Interviewer: How does a small helical protein grip a site that runs from greasy, leucine-rich helix into charged and polar loops? That is the problem this thrombopoietin from teleost fish poses.

The target sequence is: MALSRLLLLCMVASEVWNAETRPIDFVCDRESRRDMNTVAEMAAALADCDALKMLPSPIQLPCIKVHKASWERKSAQEKKGDIAATLRALSRSVSVVKTLSQPGCAATLLERLEHTVNNYLHIITHLDIRGSVESPLFSSTAESTHSLSTVLWTFSRLITGKMEWLMADLTHGCP

The starting minibinder is: LRMEIALLEFFKQFSRDMKAFLEEQAPYKHISKEAQERHDLLLAIYKLFERELAIFDREVQREIARALN

Predicted complex (target, then binder):
């Protein structure tokens, strides 16, 4: 009977649903955030991929450097906007280079990087932050690079810097 | 019949809630292999739920039509 199967599926779904990772878990669970950071794994994969020794075209690096005191004067919405704009710029730059890459380890690693950047972008943009208007969506670029190692380092610095500082601000709503 | 219509609306809302949750959770499934497996399981449950919901919806619609005659 469809009704009895629907009731069973509701019960099973509820059990699985309660076990799923939630946006609040990203904010409140430092260990999960640390595990999600796979930049070191991508850097190891880069070392095994000769095709990525020099990128086929330069990537424009978003500027991520900021003095911590200056960062702390920003509202939570401004911090979210800054990080989101930086991730969007990085995502677009990686996407362009990916389309220029030959199939193989280069395409695989660039796909993984693009996917990882977009996952962080999705999480950041879906944070529920009370406050004033979001910061401008435009991220300034500082330099370009032909080195994917530099890109990975920049991404890692964003994750361990600005992103962690924003999460620390938001943990006051944690159980 | 009234109970069946109420249950249908509940299941439709449950389905929409499950779909919305799956869409919001998709990026978080990459945190670990366990998270990915749980997400894939819930997605499979959602697909089965949608199939059974379509069947139940047709059954309720047939009963409504019968009651109007």
């Amino acid at each position: 009977m469809a009704l009895s199967r629907l009731l069973l599926l509701c019960m099973v779904a509820s059990e699985v649903w309660n076990a799923e990772t939630r946006p609040i878990d990203f904010v409140c669970d430092r260990e999960s955030r640390r595990d999600m950071n796979t930049v070191a794994e991508m850097a190891a994969a880069l070392a095994d991929c000769d095709a990525l020794k020099m990128l086929p075209s330069p990537i424009q690096l978003p500027c991520i450097k900021v003095h911590k005191a200056s960062w702390e004067r920003k509202s939570a919405q401004e911090k979210k906007g800054d990080i989101a704009a930086t991730l969007r710029a990085l995502s677009r730059s990686v996407s362009v280079v990916k389309t220029l890459s030959q199939p193989g380890c280069a395409a695989t690693l660039l796909e993984r990087l693009e996917h990882t950047v977009n996952n962080y972008l999705h999480i950041i943009t879906h944070l529920d932050i009370r406050g004033s208007v979001e910061s401008p969506l435009f991220s300034s670029t500082a330099e370009s690079t032909h080195s994917l190692s530099t890109v990975l380092w920049t991404f890692s610095r964003l994750i361990t810097g600005k992103m962690e500082w924003l999460m620390a601000d938001l943990t006051h709503g944690c159980p | 019949l009234r109970m069946e219509i109420a249950l249908l609306e509940f299941f439709k809302q449950f389905s929409r809630d499950m779909k919305a949750f799956l869409e919001e959770q998709a990026p978080y499934k990459h945190i670990s292999k366990e998270a990915q497996e749980r997400h894939d399981l819930l997605l499979a449950i959602y697909k089965l739920f949608e199939r059974e919901l379509a069947i139940f919806d047709r059954e309720v619609q047939r009963e409504i039509a019968r009651a109007l005659n």

Designer: It has to bury nonpolar surface without leaving polar groups unpartnered. Every structure and outcome here is a model's prediction, with no experimental measurement behind it.

Interviewer: Each variant mutates the binder and is compared with the running best, initially the starting design. What about methionine 18 to phenylalanine with phenylalanine 21 to tryptophan?

Designer: Both sit in the binder's first helix against target Trp17, and Phe21 also meets target Glu20. The modelled interface deteriorates, with no reliable pose. Two enlarged side chains may crowd Trp17.

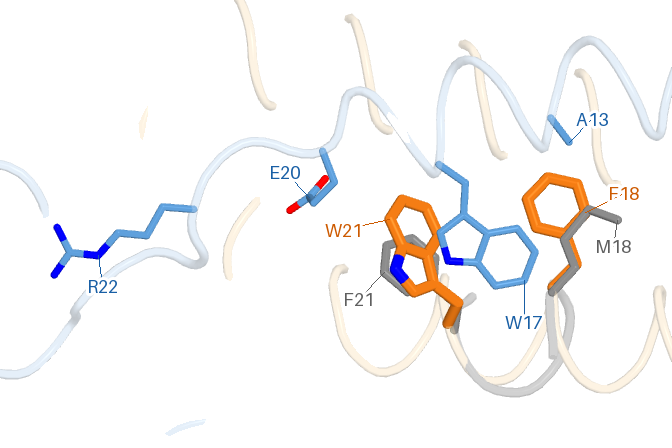
Methionine 18 to phenylalanine and phenylalanine 21 to tryptophan near target Trp17 and Glu20, with old side chains gray, new ones orange and target residues blue. Each close-up shows one of several predicted models, with close polar atoms joined by dashes; the text follows the consensus of the predictions, so the two can differ.

Interviewer: And isoleucine 31 to histidine with glutamate 52 to phenylalanine?

Designer: Ile31 grazes target Thr21 and Ser32. Glu52, in the second helix, lies against target Leu6 and forms a salt bridge with target Arg5. The modelled interface deteriorates here too. The placement is uncertain, but phenylalanine cannot supply that charge pair, which may matter.

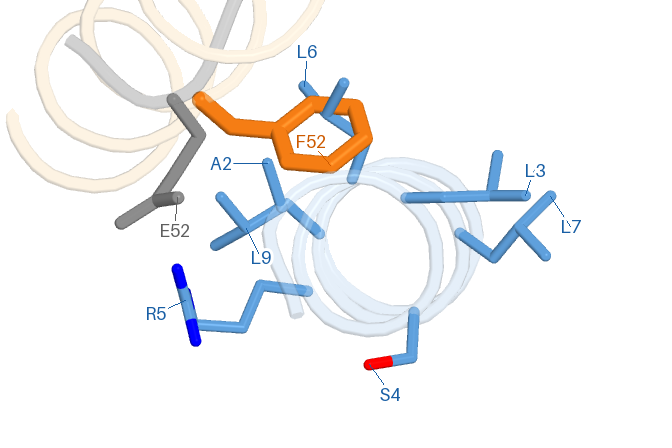
Glutamate 52 to phenylalanine, overlaid on the earlier pose, near target Arg5 and Leu6.

Interviewer: Take leucine 7 to glutamate, glutamate 24 to phenylalanine, leucine 42 to glutamate and glutamate 59 to aspartate.

Designer: On the target, Leu7 touches Leu3, Glu24 makes a backbone hydrogen bond with His122, Leu42 covers Ala13 and Val16, and Glu59 skims Ala2. Together the mutations make the modelled interface deteriorate, leaving no trustworthy pose. Burying carboxylates against nonpolar surface is a plausible cost.

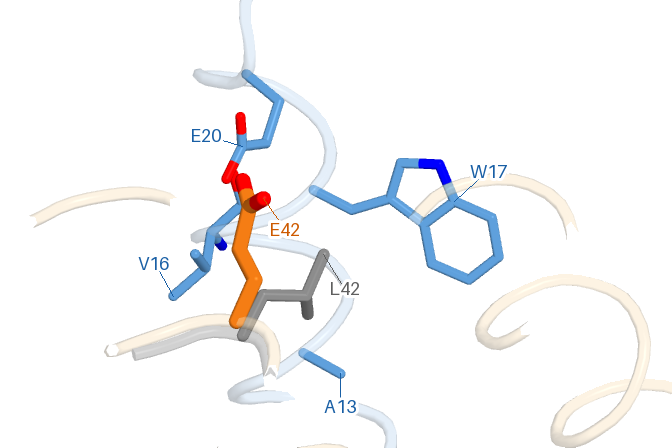
Leucine 42 to glutamate, overlaid on the earlier pose, near target Ala13 and Val16.

Interviewer: What of glutamate 4 to lysine, phenylalanine 21 to histidine, serine 32 to asparagine and phenylalanine 49 to histidine?

Designer: Glu4 and the loop residue Ser32 have no stable target contact. Phe21 meets target Trp17 and Glu20, while Phe49 covers target Leu6, Leu9 and Cys10. The modelled interface improves, and this becomes the running best. His21 keeps its neighbours and adds a hydrogen bond to Trp17, His49 gives up Cys10, Asn32 brushes target Ser32, and Lys4 stays clear. The added bond may help, though no mutation can take sole credit.

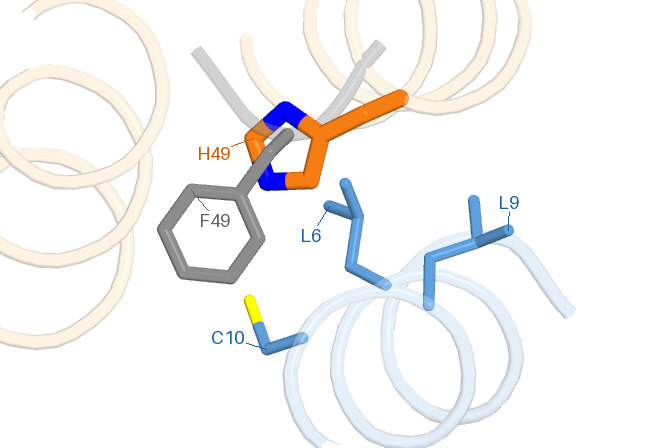
Phenylalanine 49 to histidine beside target Leu6, Leu9 and Cys10.

Interviewer: How does isoleucine 31 to leucine fare alone?

Designer: Ile31 now rests against target Phe26 and Ile123, with a backbone hydrogen bond to target Ser32. With leucine the modelled interface improves, so it is carried forward. Leu31 contacts target Asp25, Phe26 and Ser32, while binder Gln25 gains contact with target Thr21 and binder Pro27 with target Ile123. Moving the side chain's branch point outward probably lets this helix end settle better.

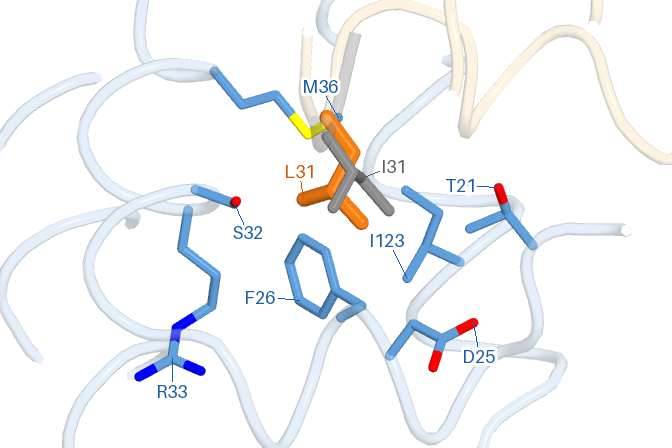
Isoleucine 31 to leucine among target Asp25, Phe26, Ser32 and Ile123.

Interviewer: Suppose we combine leucine 7 to phenylalanine, leucine 31 to isoleucine and asparagine 32 to serine.

Designer: Leu7 touches target Leu3, Leu31 has the contacts just described, and Asn32 brushes target Ser32. The modelled interface deteriorates sharply. Phe7 still meets Leu3, and Ile31 trades target Asp25 for Met36 and Ile123, but binder Glu24 loses its bond to target His122. Undoing the favorable leucine likely contributes.

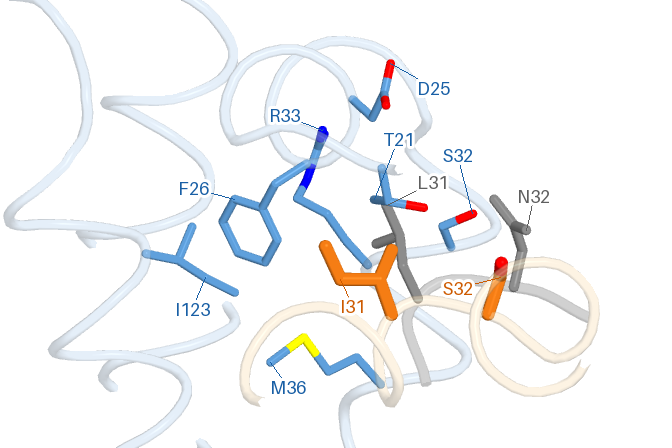
Leucine 31 to isoleucine and asparagine 32 to serine near target Phe26, Ser32 and Met36.

Interviewer: What happens with phenylalanine 14 to leucine, proline 27 to leucine, tyrosine 28 to leucine and glutamate 52 to glutamine?

Designer: On the target, Phe14 covers Cys10, Ala13 and Trp17; Pro27 meets Asn119, His122 and Ile123; Tyr28 spans Thr21 through Pro23 and Ile123; and Glu52 pairs with Arg5. There is a large deterioration in the modelled interface, with no dependable pose. Removing rings and a charge together probably disturbs too much.

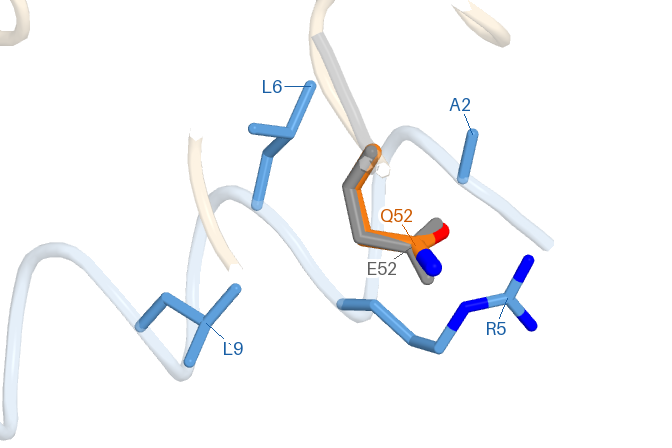
Glutamate 52 to glutamine, overlaid on the earlier pose, near target Arg5, Leu6 and Leu9.

Interviewer: And asparagine 32 to serine by itself?

Designer: Asn32 only grazes target Ser32, yet the modelled interface deteriorates. The shorter serine has no lasting contact. So faint a touch hardly explains the result; asparagine may also suit the loop's shape.

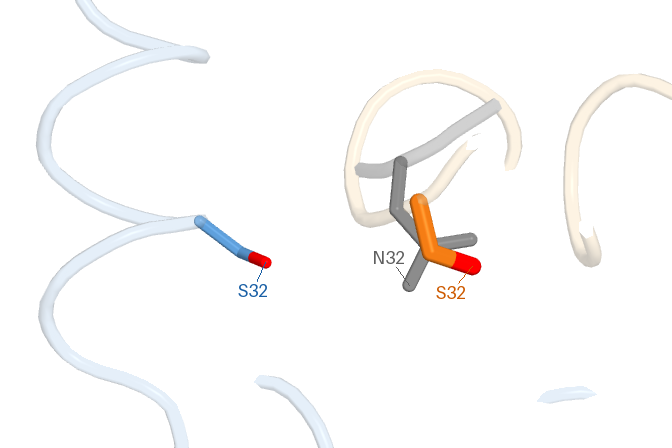
Asparagine 32 to serine opposite target Ser32.

Interviewer: Consider phenylalanine 11 to leucine, asparagine 32 to aspartate, leucine 48 to valine and glutamate 52 to proline.

Designer: Phe11 nestles among target Leu3, Leu6, Leu7 and Cys10. Asn32 skims target Ser32, Leu48 meets target Leu9, and Glu52 holds the salt bridge. The modelled interface deteriorates greatly, and no pose is credible. Smaller side chains could leave gaps, and proline tends to disrupt a helix.

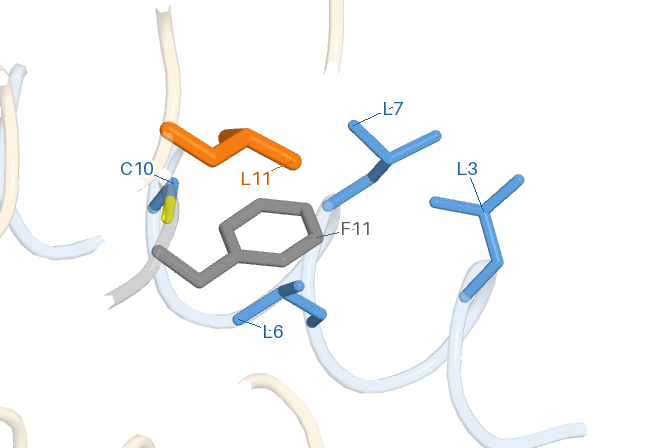
Phenylalanine 11 to leucine among target Leu3, Leu6, Leu7 and Cys10.

Interviewer: How about glutamate 24 to arginine, arginine 38 to lysine and isoleucine 55 to aspartate?

Designer: Glu24 bonds to target His122, Arg38 hydrogen-bonds to target Thr21 and the Ala19 backbone, and Ile55 touches target Ala2. These make the modelled interface deteriorate steeply. Lys38 still touches Ala19 but without those bonds, while Arg24 and Asp55 hardly reach their partners. The lost hydrogen bonds are a likely cause.

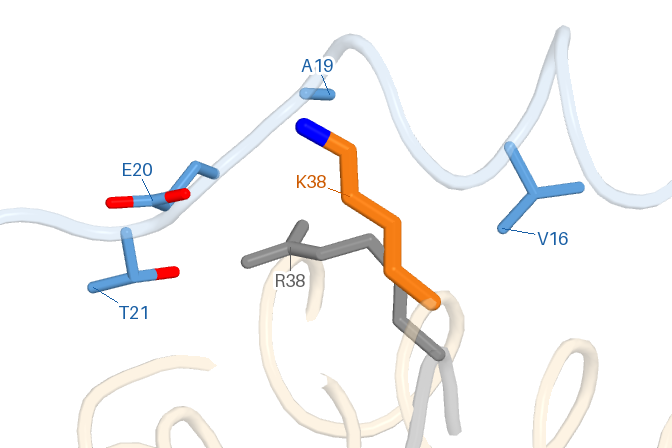
Arginine 38 to lysine near target Ala19 and Thr21.

Interviewer: Then leucine 31 to asparagine, glutamate 52 to glycine and glutamate 59 to methionine?

Designer: Leu31 lies against target Asp25, Phe26 and Ser32, Glu52 pairs with target Arg5, and Glu59 skims target Ala2. The deterioration of the modelled interface is severe, and the binder cannot be placed reliably. Asparagine is presumably a poor partner for Phe26, while glycine removes the salt bridge and can loosen a helix.

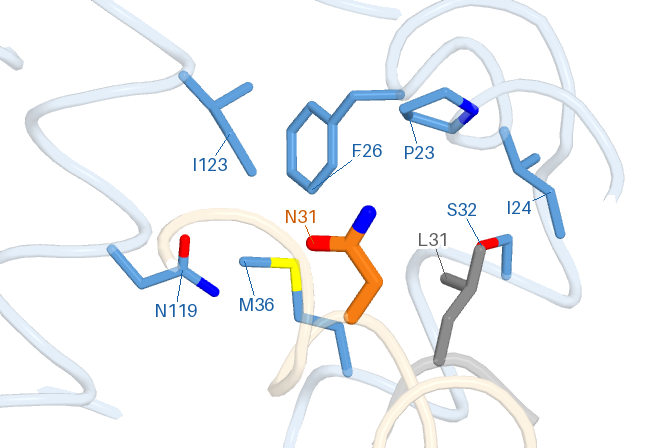
Leucine 31 to asparagine near target Phe26, Ser32 and Met36.

Interviewer: What does histidine 21 to asparagine do?

Designer: His21 hydrogen-bonds to target Trp17 and lies against both it and target Glu20. The modelled interface deteriorates. Asn21 hydrogen-bonds to both but no longer packs against Glu20, suggesting that extra polar bonding cannot replace the ring's surface.

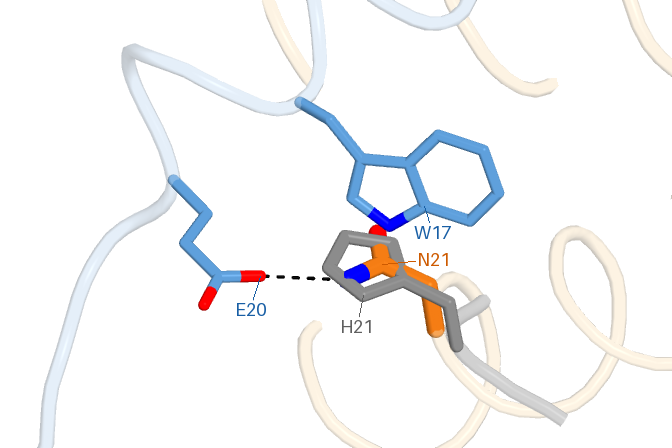
Histidine 21 to asparagine beside target Trp17 and Glu20.

Interviewer: And glutamate 24 to aspartate with leucine 31 to methionine?

Designer: Glu24 has its backbone bond to target His122, and Leu31 meets target Asp25, Phe26 and Ser32. This pair improves the modelled interface and becomes the running best. Asp24 adds a further hydrogen bond to His122. Met31 leaves Asp25, keeps the others and makes a backbone bond to target Ser32, to which binder Asn32 now also bonds. The shorter acid and flexible methionine may both ease these polar contacts.

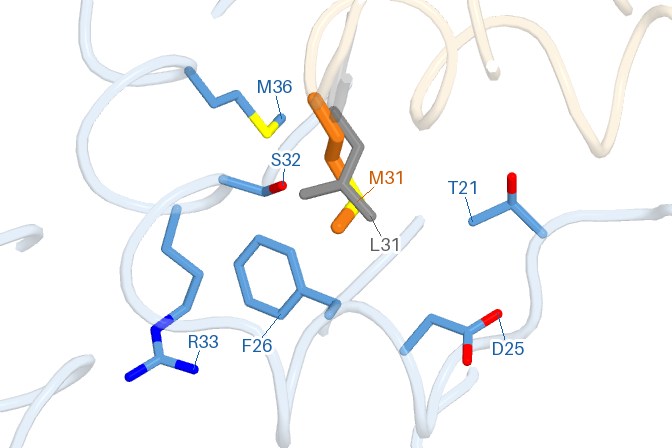
Leucine 31 to methionine near target Asp25, Phe26 and Ser32.

Interviewer: What about arginine 38 to phenylalanine?

Designer: Arg38 bonds to target Thr21 and the Ala19 backbone. Without it the modelled interface deteriorates. Phe38 touches Ala19 but cannot donate those bonds, probably the main cost. Binder His30 gains a bond to target Asn119, but binder Phe14 and Asp17 lose contact with target Trp17.

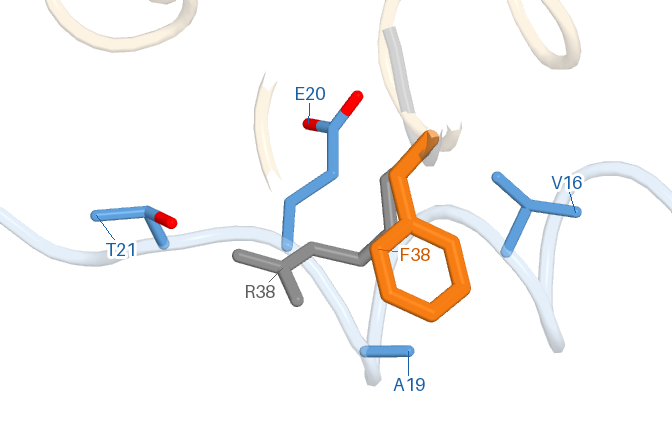
Arginine 38 to phenylalanine near target Ala19 and Thr21.

Interviewer: Take tyrosine 28 to asparagine, glutamate 52 to asparagine and glutamate 59 to alanine.

Designer: Tyr28 lies between the target's Thr21 to Pro23 stretch and Ile123, Glu52 pairs with target Arg5, and Glu59 grazes target Ala2. The modelled interface deteriorates markedly, with no convincing pose. Asparagine probably replaces neither the broad ring nor the charge.

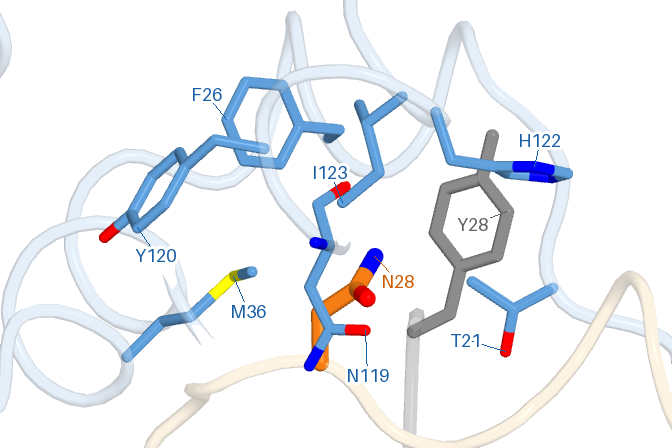
Tyrosine 28 to asparagine, overlaid on the earlier pose, near target Thr21 and Ile123.

Interviewer: How does leucine 7 to tyrosine compare?

Designer: Leu7 touches target Leu3. The modelled interface is essentially unchanged, so leucine stays. Tyr7 keeps that contact, and binder Phe56 picks up target Ala2. The extra bulk apparently finds little more to cover.

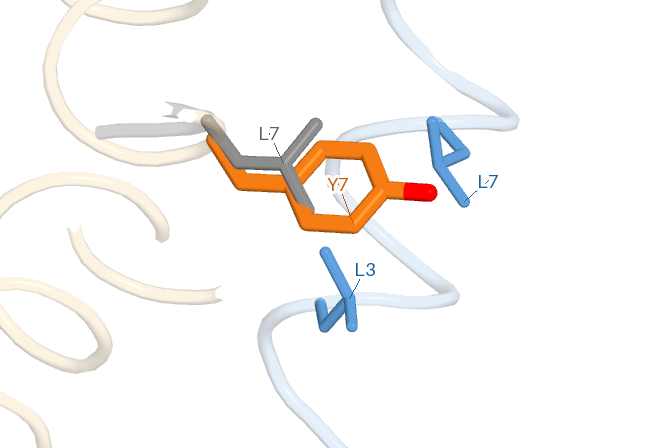
Leucine 7 to tyrosine beside target Leu3 and Leu7.

Interviewer: And glutamate 52 to alanine with leucine 53 to methionine?

Designer: Glu52 meets target Arg5 and Leu6, and Leu53 just reaches Leu6. The modelled interface deteriorates. Ala52 retains only Leu6, and Met53 remains marginal. The missing salt bridge is the likelier cause, although Glu52 is never mutated alone.

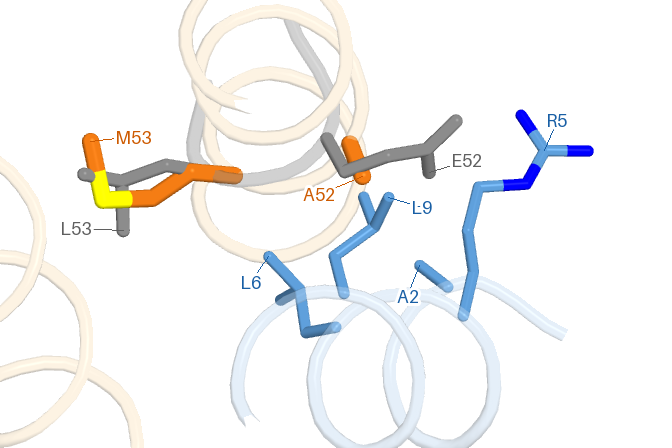
Glutamate 52 to alanine and leucine 53 to methionine near target Arg5 and Leu6.

Interviewer: What of arginine 38 to histidine, leucine 42 to phenylalanine and isoleucine 55 to valine?

Designer: Arg38 bonds to target Ala19 and Thr21, Leu42 covers target Ala13 and Val16, and Ile55 touches target Ala2. The modelled interface improves, and all three are kept. His38 bonds to the target's Val16 backbone and lies against Val16, Ala19 and Glu20. Phe42 extends to target Trp17, while Val55 keeps Ala2. Histidine's polar ring and phenylalanine's reach may both help, but their effects are not separated.

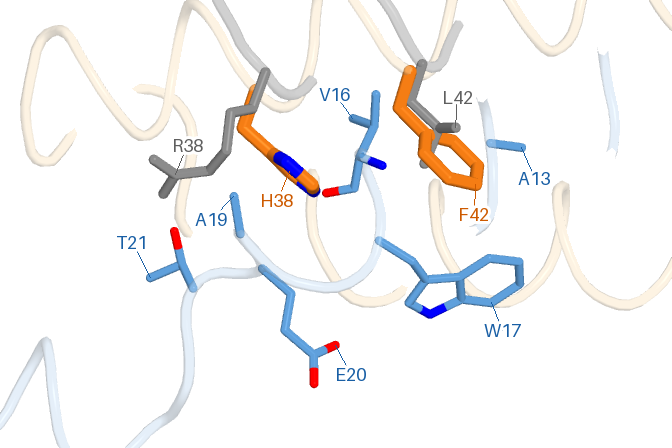
Arginine 38 to histidine and leucine 42 to phenylalanine near target Val16, Trp17 and Ala19.

Interviewer: Which design is best overall?

Designer: That one. Its interface is confidently predicted and greatly improved over the start. It carries Lys4, His21, Asp24, Met31, Asn32, His38, Phe42, His49 and Val55.

Its sequence is: LRMKIALLEFFKQFSRDMKAHLEDQAPYKHMNKEAQEHHDLFLAIYKLHERELAVFDREVQREIARALN

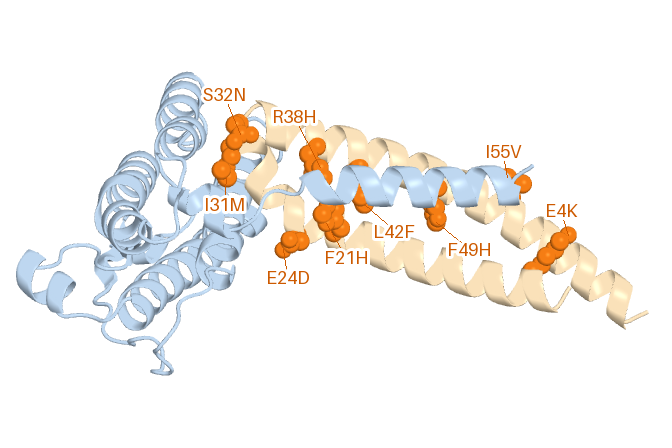
The whole final complex, with the target pale blue, the binder pale orange and side chains differing from the start as orange spheres.

Interviewer: So what does this target want from a binder?

Designer: The predictions favor nonpolar cover for the target helix from Leu3 to Trp17, supplied by binder Phe11, Phe14, Met18, Phe42, Ile45, Leu48 and Phe56, with Glu52 opposite target Arg5. Near the target's Trp17 and the loop beyond, they favor rings that can also hydrogen-bond, as binder His21 and His38 do. Binder Asp24, Pro27 and Tyr28 hold the target's His122 and Ile123 region, with methionine or leucine at binder position 31 against target Phe26, followed by asparagine.

They disfavor a side chain unable to hydrogen-bond at binder position 38, asparagine at 21 and serine at 32. Less certainly, because those mutations come in groups, they argue against removing the charge at 52, shrinking the aromatic residues at 11, 14 and 28, or placing acids against the target's nonpolar helix face.